# Tuning a nanobody against a clostridial sigma-70

The surface this nanobody covered was mostly helical, with aromatic and leucine side chains set among many charged ones. It belonged to RNA polymerase subunit sigma-70 from Clostridia, and the sequence used may represent just one domain of that protein.

Target sequence: MKKEDLRGKKYLESLLWYGTEIGEKTAELAYWQAAGGYSSGTSEADEILEREVELERLIRTLTQKKLDATRMIDEIQDPVARAVLRRRYILGDTWAKVAESCGGMSERNAHYVHDIALFDFEKIFTEE

Starting nanobody: EVQLVESGGGLVQAGGSLRLSCVASGIISDDSIMAWYRQPPGNERDWVATIILTLTKYADSVKGRFTVSRDNAKNTLYLQMNSLEPEDTATYYCWDDDAKIWGQGTLVTVSS

Predicted starting complex, target first:
């Protein structure tokens, strides 16, 4: 099985944009929560409330997916593999930062560790 | 076991349109994360689009041409593909993030 065909790899790659969306939706939610105090009982107030509910559901859904991935990464036995995957996919670090933070390795070596870590993750991912 | 079945693929001329369907064996909740991926011949499976509640997100290569939607009453995910290009030729797969499964795929061939 090639690393490109790993289901876990595609699952982890999707997390990279979830973090950005969580941040953006959280900021928008705070904006609408502050705005909701000046139009009670109007159609605008109803629309604001509906948007807040939608944003809360989106944030919760995306956050839960990152938490689920964190639990699976934590099951990996190799601590360097866990660190690389956590840094890359949960924290959203660039490869340069992953390499620096995981013992000051080269980016090439970080990619090598990552490729091995993906196979470790796949075993856990397919068993759950 | 949950299963996903894609349909709607086929041969189409460049500039044409197709609508893909993905029917799930169970109920798709509003909170389910569903996605479309595609695998061009000889290449890896690439992300195309995702839908989460009312949020949709698209790969840059398909923005403005493809639209993902779902009908929860029919347990069906859709991909409307417009302005098709030969580079869109691929087997298209539905993905259910909760069940962690792919469908069997449906082949789309776009001729020049």
């Amino acid at each position: 099985m090639k690393k490109e065909d790993l289901r876990g790899k595609k699952y982890l790659e999707s997390l990279l944009w979830y973090g950005t969306e969580i941040g953006e939706k959280t900021a928008e939610l705070a904006y609408w929560q502050a705005a909701g105090g000046y139009s009670s009982g109007t159609s605008e107030a109803d629309e604001i409330l509906e948007r807040e509910v939608e944003l809360e559901r989106l944030i919760r859904t995306l956050t839960q997916k990152k938490l689920d991935a964190t639990r699976m990464i934590d099951e990996i036995q190799d601590p360097v593999a866990r660190a690389v995957l956590r840094r890359r996919y949960i924290l959203g670090d660039t490869w340069a930062k992953v390499a620096e933070s995981c013992g000051g390795m080269s980016e090439r070596n970080a990619h090598y560790v990552h490729d091995i870590a993906l196979f470790d993750f796949e075993k856990i991912f397919t068993e759950e | 076991e949950v299963q996903l079945v894609e349909s709607g693929g086929g041969l189409v001329q460049a500039g044409g349109s197709l609508r893909l369907s993905c029917v799930a064996s169970g109920i798709i909740s509003d909170d389910s994360i569903m996605a479309w991926y595609r695998q061009p011949p000889g290449n890896e499976r690439d992300w195309v689009a995702t839908i989460i509640l009312t949020l949709t997100k698209y790969a840059d290569s398909v923005k403005g041409r493809f639209t993902v939607s779902r009908d929860n009453a029919k347990n069906t995910l859709y991909l409307q593909m417009n302005s098709l290009e030969p580079e869109d030729t691929a087997t298209y797969y539905c993905w259910d993030d909760d069940a962690k499964i792919w469908g069997q795929g449906t082949l789309v061939t776009v001729s020049s």

Residues are numbered sequentially along each chain, without an antibody numbering scheme. Every structure here was computed, and every verdict on binding is a prediction from a modelled interface rather than a measurement.

Step 1. The predicted effect of T50→S on binding was neutral. This CDR2 threonine rested against the target's W17, and serine kept that contact, suggesting that the threonine's methyl group added little. The edit was not kept.

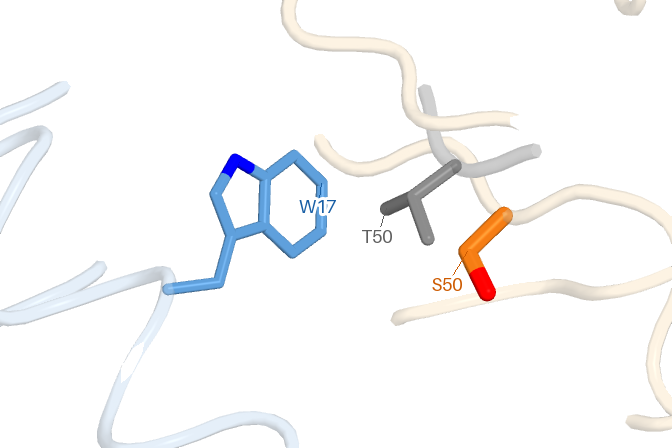
T50→S beside the target's W17, with the old side chain in gray, the new one in orange and target residues in blue. These views use one predicted model apiece and draw its polar contacts as dashes; some don't hold up in repeat predictions, and the text doesn't count them.

Step 2. I52→F, also in CDR2, came out as a possible no-op for affinity. Isoleucine touched the target's W17, T61 and L62, while phenylalanine touched L58, T61 and L62. The ring seemed to trade one hydrophobic neighbor for another, and isoleucine stayed.

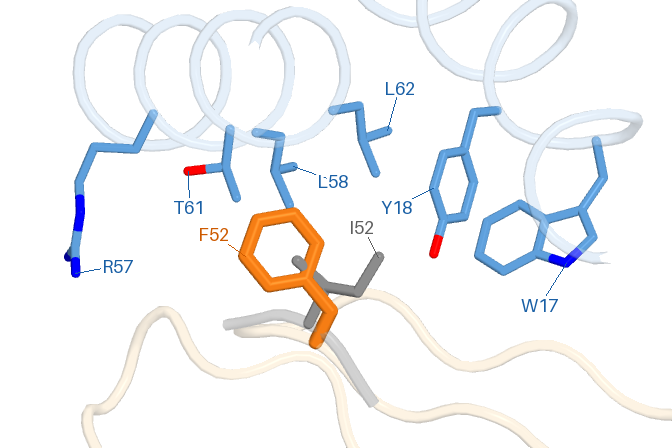
I52→F among the target's W17, L58, T61 and L62.

Step 3. The binder bearing K100→L was predicted to perform like the best design so far. This CDR3 lysine lay against the target's F125. Leucine kept that contact, reached Y11 and made a backbone hydrogen bond to R7, perhaps offsetting the loss of the positive charge. It was not carried forward.

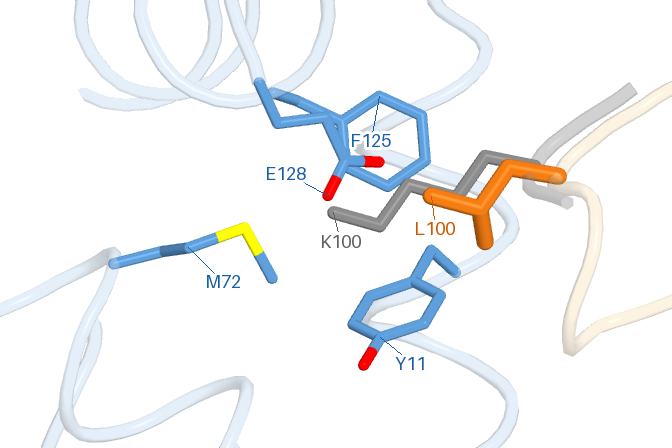
K100→L with the target's Y11, M72, F125 and E128.

Step 4. The modelled effect of L55→Y on binding was strongly negative. This CDR2 leucine had nestled against the target's E21 and L58. The variant could not be placed reliably on the target, so its contacts were unknown, though a long aromatic side chain may have been too bulky there.

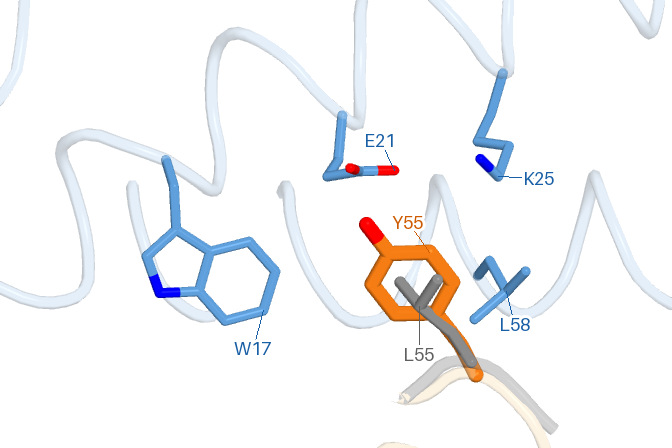
L55→Y, overlaid on the earlier design's pose, near the target's W17, E21, K25 and L58.

Step 5. K57→R, in CDR2, was flagged for a possible large loss of affinity. The lysine had lain along the target's W17, and the variant had no trustworthy bound model. Arginine keeps the charge and often stacks well on tryptophan, so the known contacts did not explain this result.

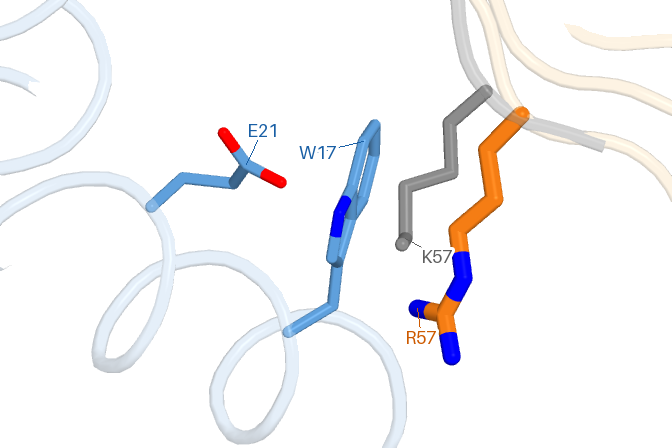
K57→R beside the target's W17 and E21.

Step 6. With L55→D, the binder was predicted to fall far short of the best design so far. No dependable binding arrangement emerged. Aspartate would have removed a hydrophobic partner for the target's L58 and put a negative charge near its E21, both plausible costs.

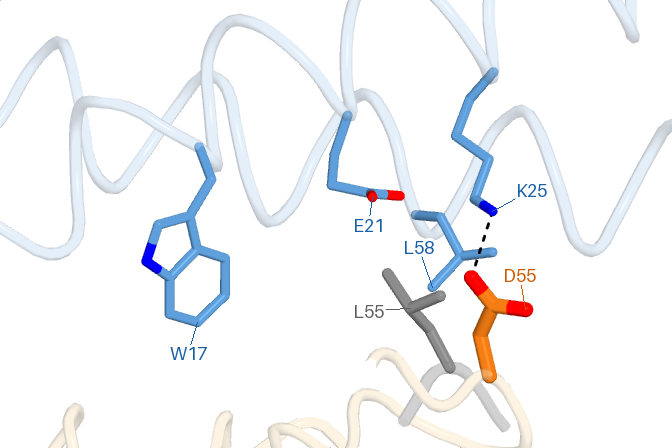
L55→D near the target's W17, E21, K25 and L58.

Step 7. The computed effect of K100→E on binding was sharply negative. The lysine had touched the target's F125, but where glutamate would sit remained uncertain. Since neutral leucine had been tolerated, the likely trouble was the new negative charge, close to the target's E128.

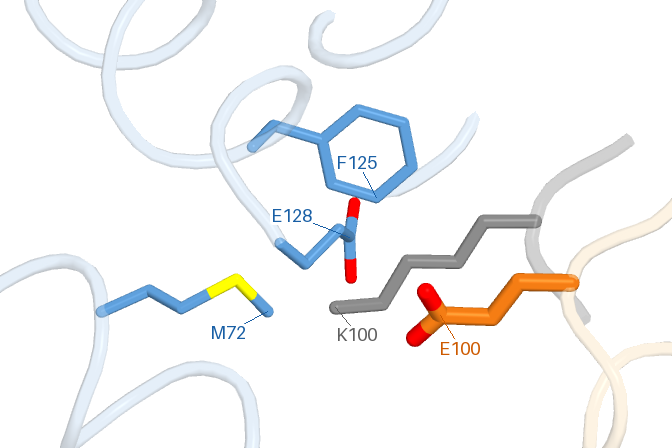
K100→E with the target's M72, F125 and E128.

Step 8. L53→E drew a prediction of much weaker affinity. This CDR2 leucine had leaned on the target's R57 and L58. Glutamate might in principle have paired with that arginine, but no convincing complex was found, hinting that the nonpolar contact mattered more.

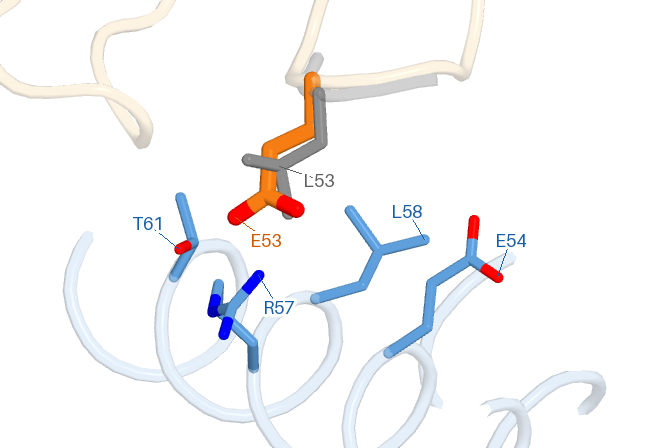
L53→E near the target's E54, R57, L58 and T61.

Step 9. The binder bearing K100→R was predicted to outperform the best design so far by a wide margin. Arginine kept lysine's contact with the target's F125, reached M72, hydrogen-bonded to the F125 backbone and formed a salt bridge with E128. Its own backbone bonded to the target's R7, as leucine's had without any gain. The advantage therefore probably came from the long side chain and its guanidinium tip, which can donate hydrogen bonds in several directions. The edit was carried forward.

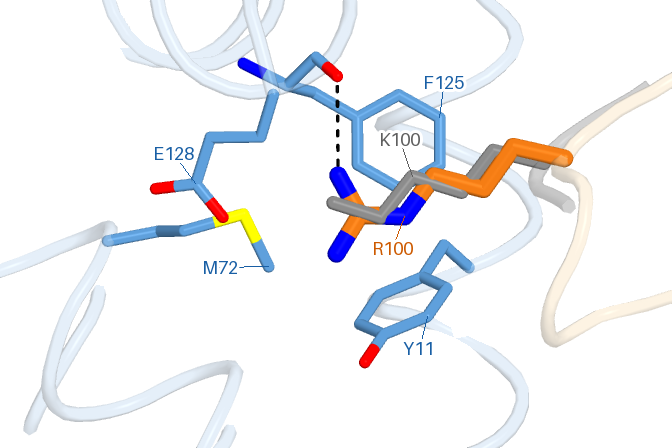
K100→R with the target's Y11, M72, F125 and E128.

Step 10. The predicted effect of K57→N on binding was negative. In the updated best design, this lysine both touched the target's W17 and formed a salt bridge with E21. The shorter, uncharged asparagine kept only the W17 contact. Elsewhere, the binder's L55 reached W17, while its E44 lost a salt bridge to the target's K9. The missing charge pairs may have been the cost.

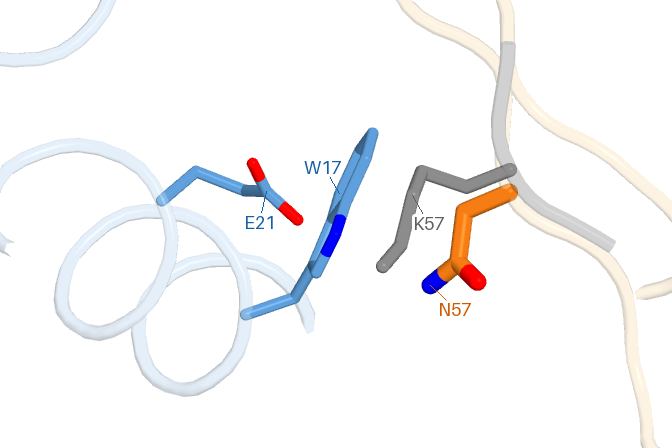
K57→N beside the target's W17 and E21.

Step 11. T50→I was flagged for a possible steep drop in affinity. Isoleucine still touched the target's W17, but other contacts shifted. The binder's K57 and E44 lost their salt bridges to E21 and K9, and its I33 left T61, while its D46 paired with K10 and its L55 met W17. Given that serine had been tolerated, the larger side chain may have nudged the binder out of position.

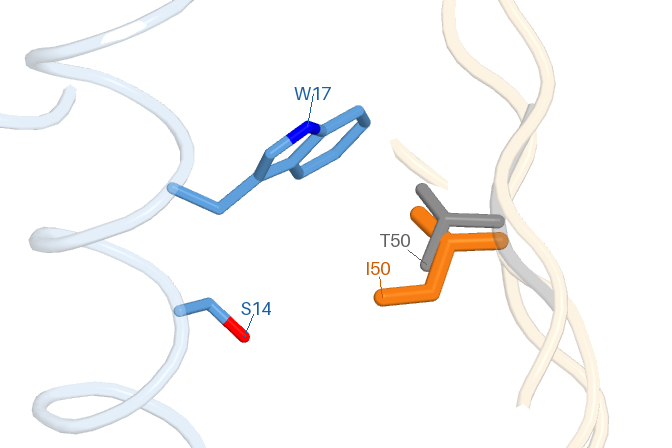
T50→I near the target's S14 and W17.

Step 12. Carrying L55→V, the binder was expected to underperform the best design so far. Valine held on to the target's L58 but no longer reached E21. Together with tyrosine and aspartate, this suggested a site suited to a nonpolar side chain of about leucine's length.

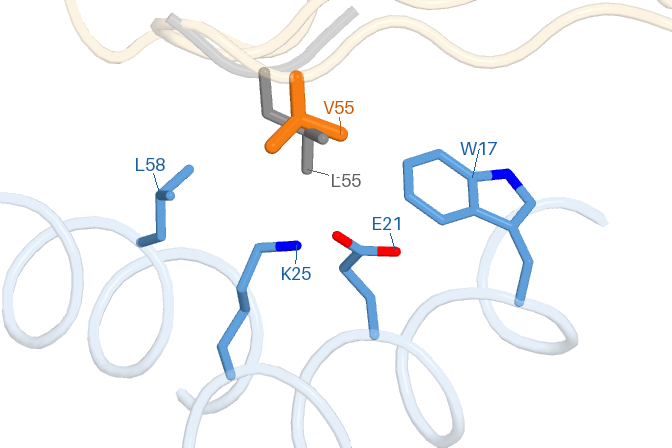
L55→V near the target's W17, E21, K25 and L58.

Step 13. The modelled effect of K57→W on binding was heavily negative. Tryptophan touched the target's W17 and E21, but a hydrogen bond replaced the salt bridge to E21, and the binder's I52 lost touch with W17. As arginine and asparagine had also fared poorly, the site seemed to need lysine's slim shape as well as its charge.

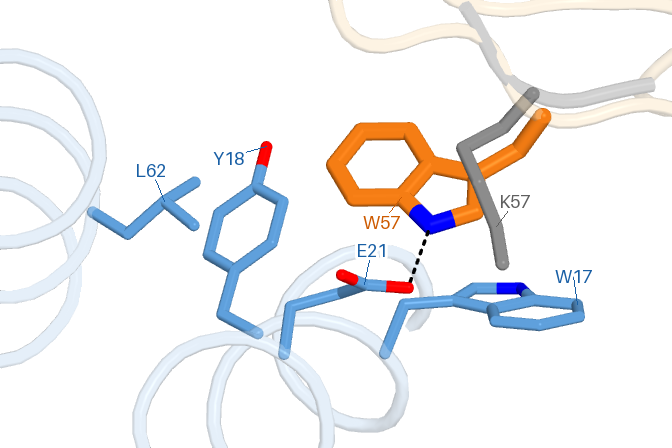
K57→W among the target's W17, Y18, E21 and L62.

Step 14. W95→V, in CDR3, pointed to a possible loss of affinity. Tryptophan had rested against the target's R7 and F125, whereas valine made no lasting contact, probably because it was too short. The binder's I33 and Y37 also left T61 and K10, and its D30 took over D31's salt bridge to the target's R57. New contacts from its D31 backbone to K65 and its W47 to K10 apparently did not compensate.

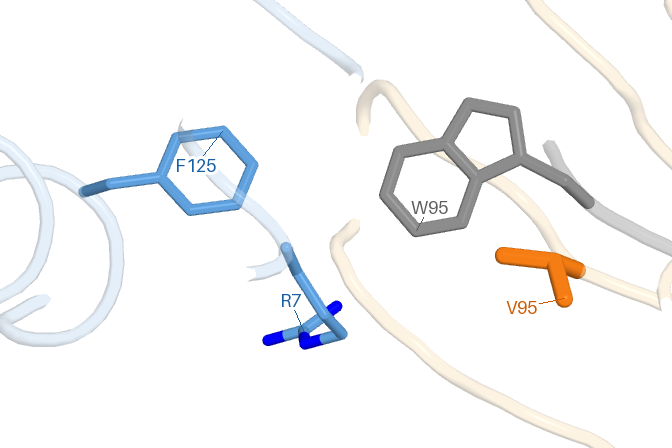
W95→V beside the target's R7 and F125.

Step 15. The binder bearing I52→L was predicted to outperform the best design so far. Isoleucine by then touched the target's W17, L58 and L62, and leucine exchanged W17 for T61. Phenylalanine had reached those same partners without benefit in an earlier design, so the contacts alone did not explain the gain. Leucine's shape may simply have fitted better. The edit was carried forward.

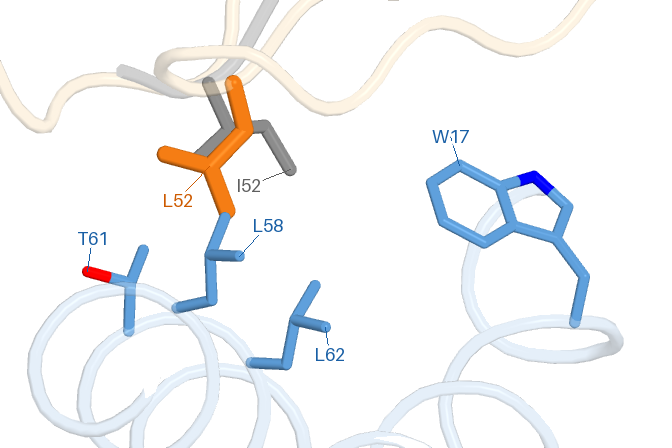
I52→L among the target's W17, L58, T61 and L62.

Step 16. The computed effect of D97→E on binding was strongly negative. This CDR3 aspartate had touched the target's Y11 and formed a salt bridge with K65, and glutamate kept only the Y11 contact. The binder's L55 gained W17, but its I33, E44 and R45 lost their links to T61, K9 and K10. One extra methylene seemed enough to misplace the charge and unsettle the wider interface.

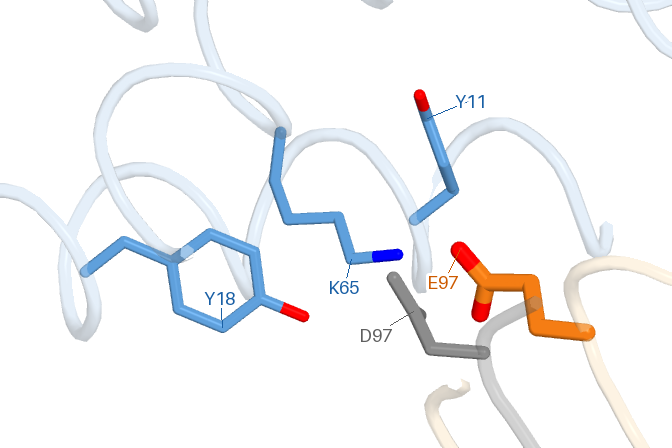
D97→E near the target's Y11, Y18 and K65.

The best design overall came from step 15 and carried K100→R and I52→L. It was predicted to bind far better than the starting nanobody, with a confidently modelled interface.

Final nanobody: EVQLVESGGGLVQAGGSLRLSCVASGIISDDSIMAWYRQPPGNERDWVATILLTLTKYADSVKGRFTVSRDNAKNTLYLQMNSLEPEDTATYYCWDDDARIWGQGTLVTVSS

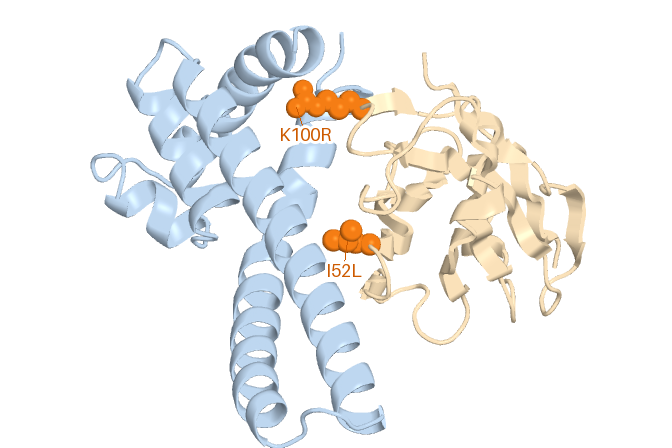
The whole final complex, with the target in pale blue, the binder in pale orange and side chains that differ from the start as orange spheres.

For this target, the predictions favored a well-fitted hydrophobic CDR2, with leucines at binder positions 52, 53 and 55 around the target's L58. They also favored a small residue at binder position 50 and lysine at 57, both against the target's W17, with the lysine reaching E21. In CDR3, they preferred tryptophan at 95 against the target's R7, aspartate at 97 for K65 and, above all, arginine at 100 for F125 and E128. The binder's D31, E44 and D98 supplied further salt bridges, though these positions went untested.

The predictions argued against acids at binder positions 53, 55 and 100, extra bulk at 50, 55 and 57, and shorter side chains at 55, 57 and 95. Even swaps that kept the charge failed in the models at 57 and 97, suggesting that reach and shape mattered as much as charge on this surface.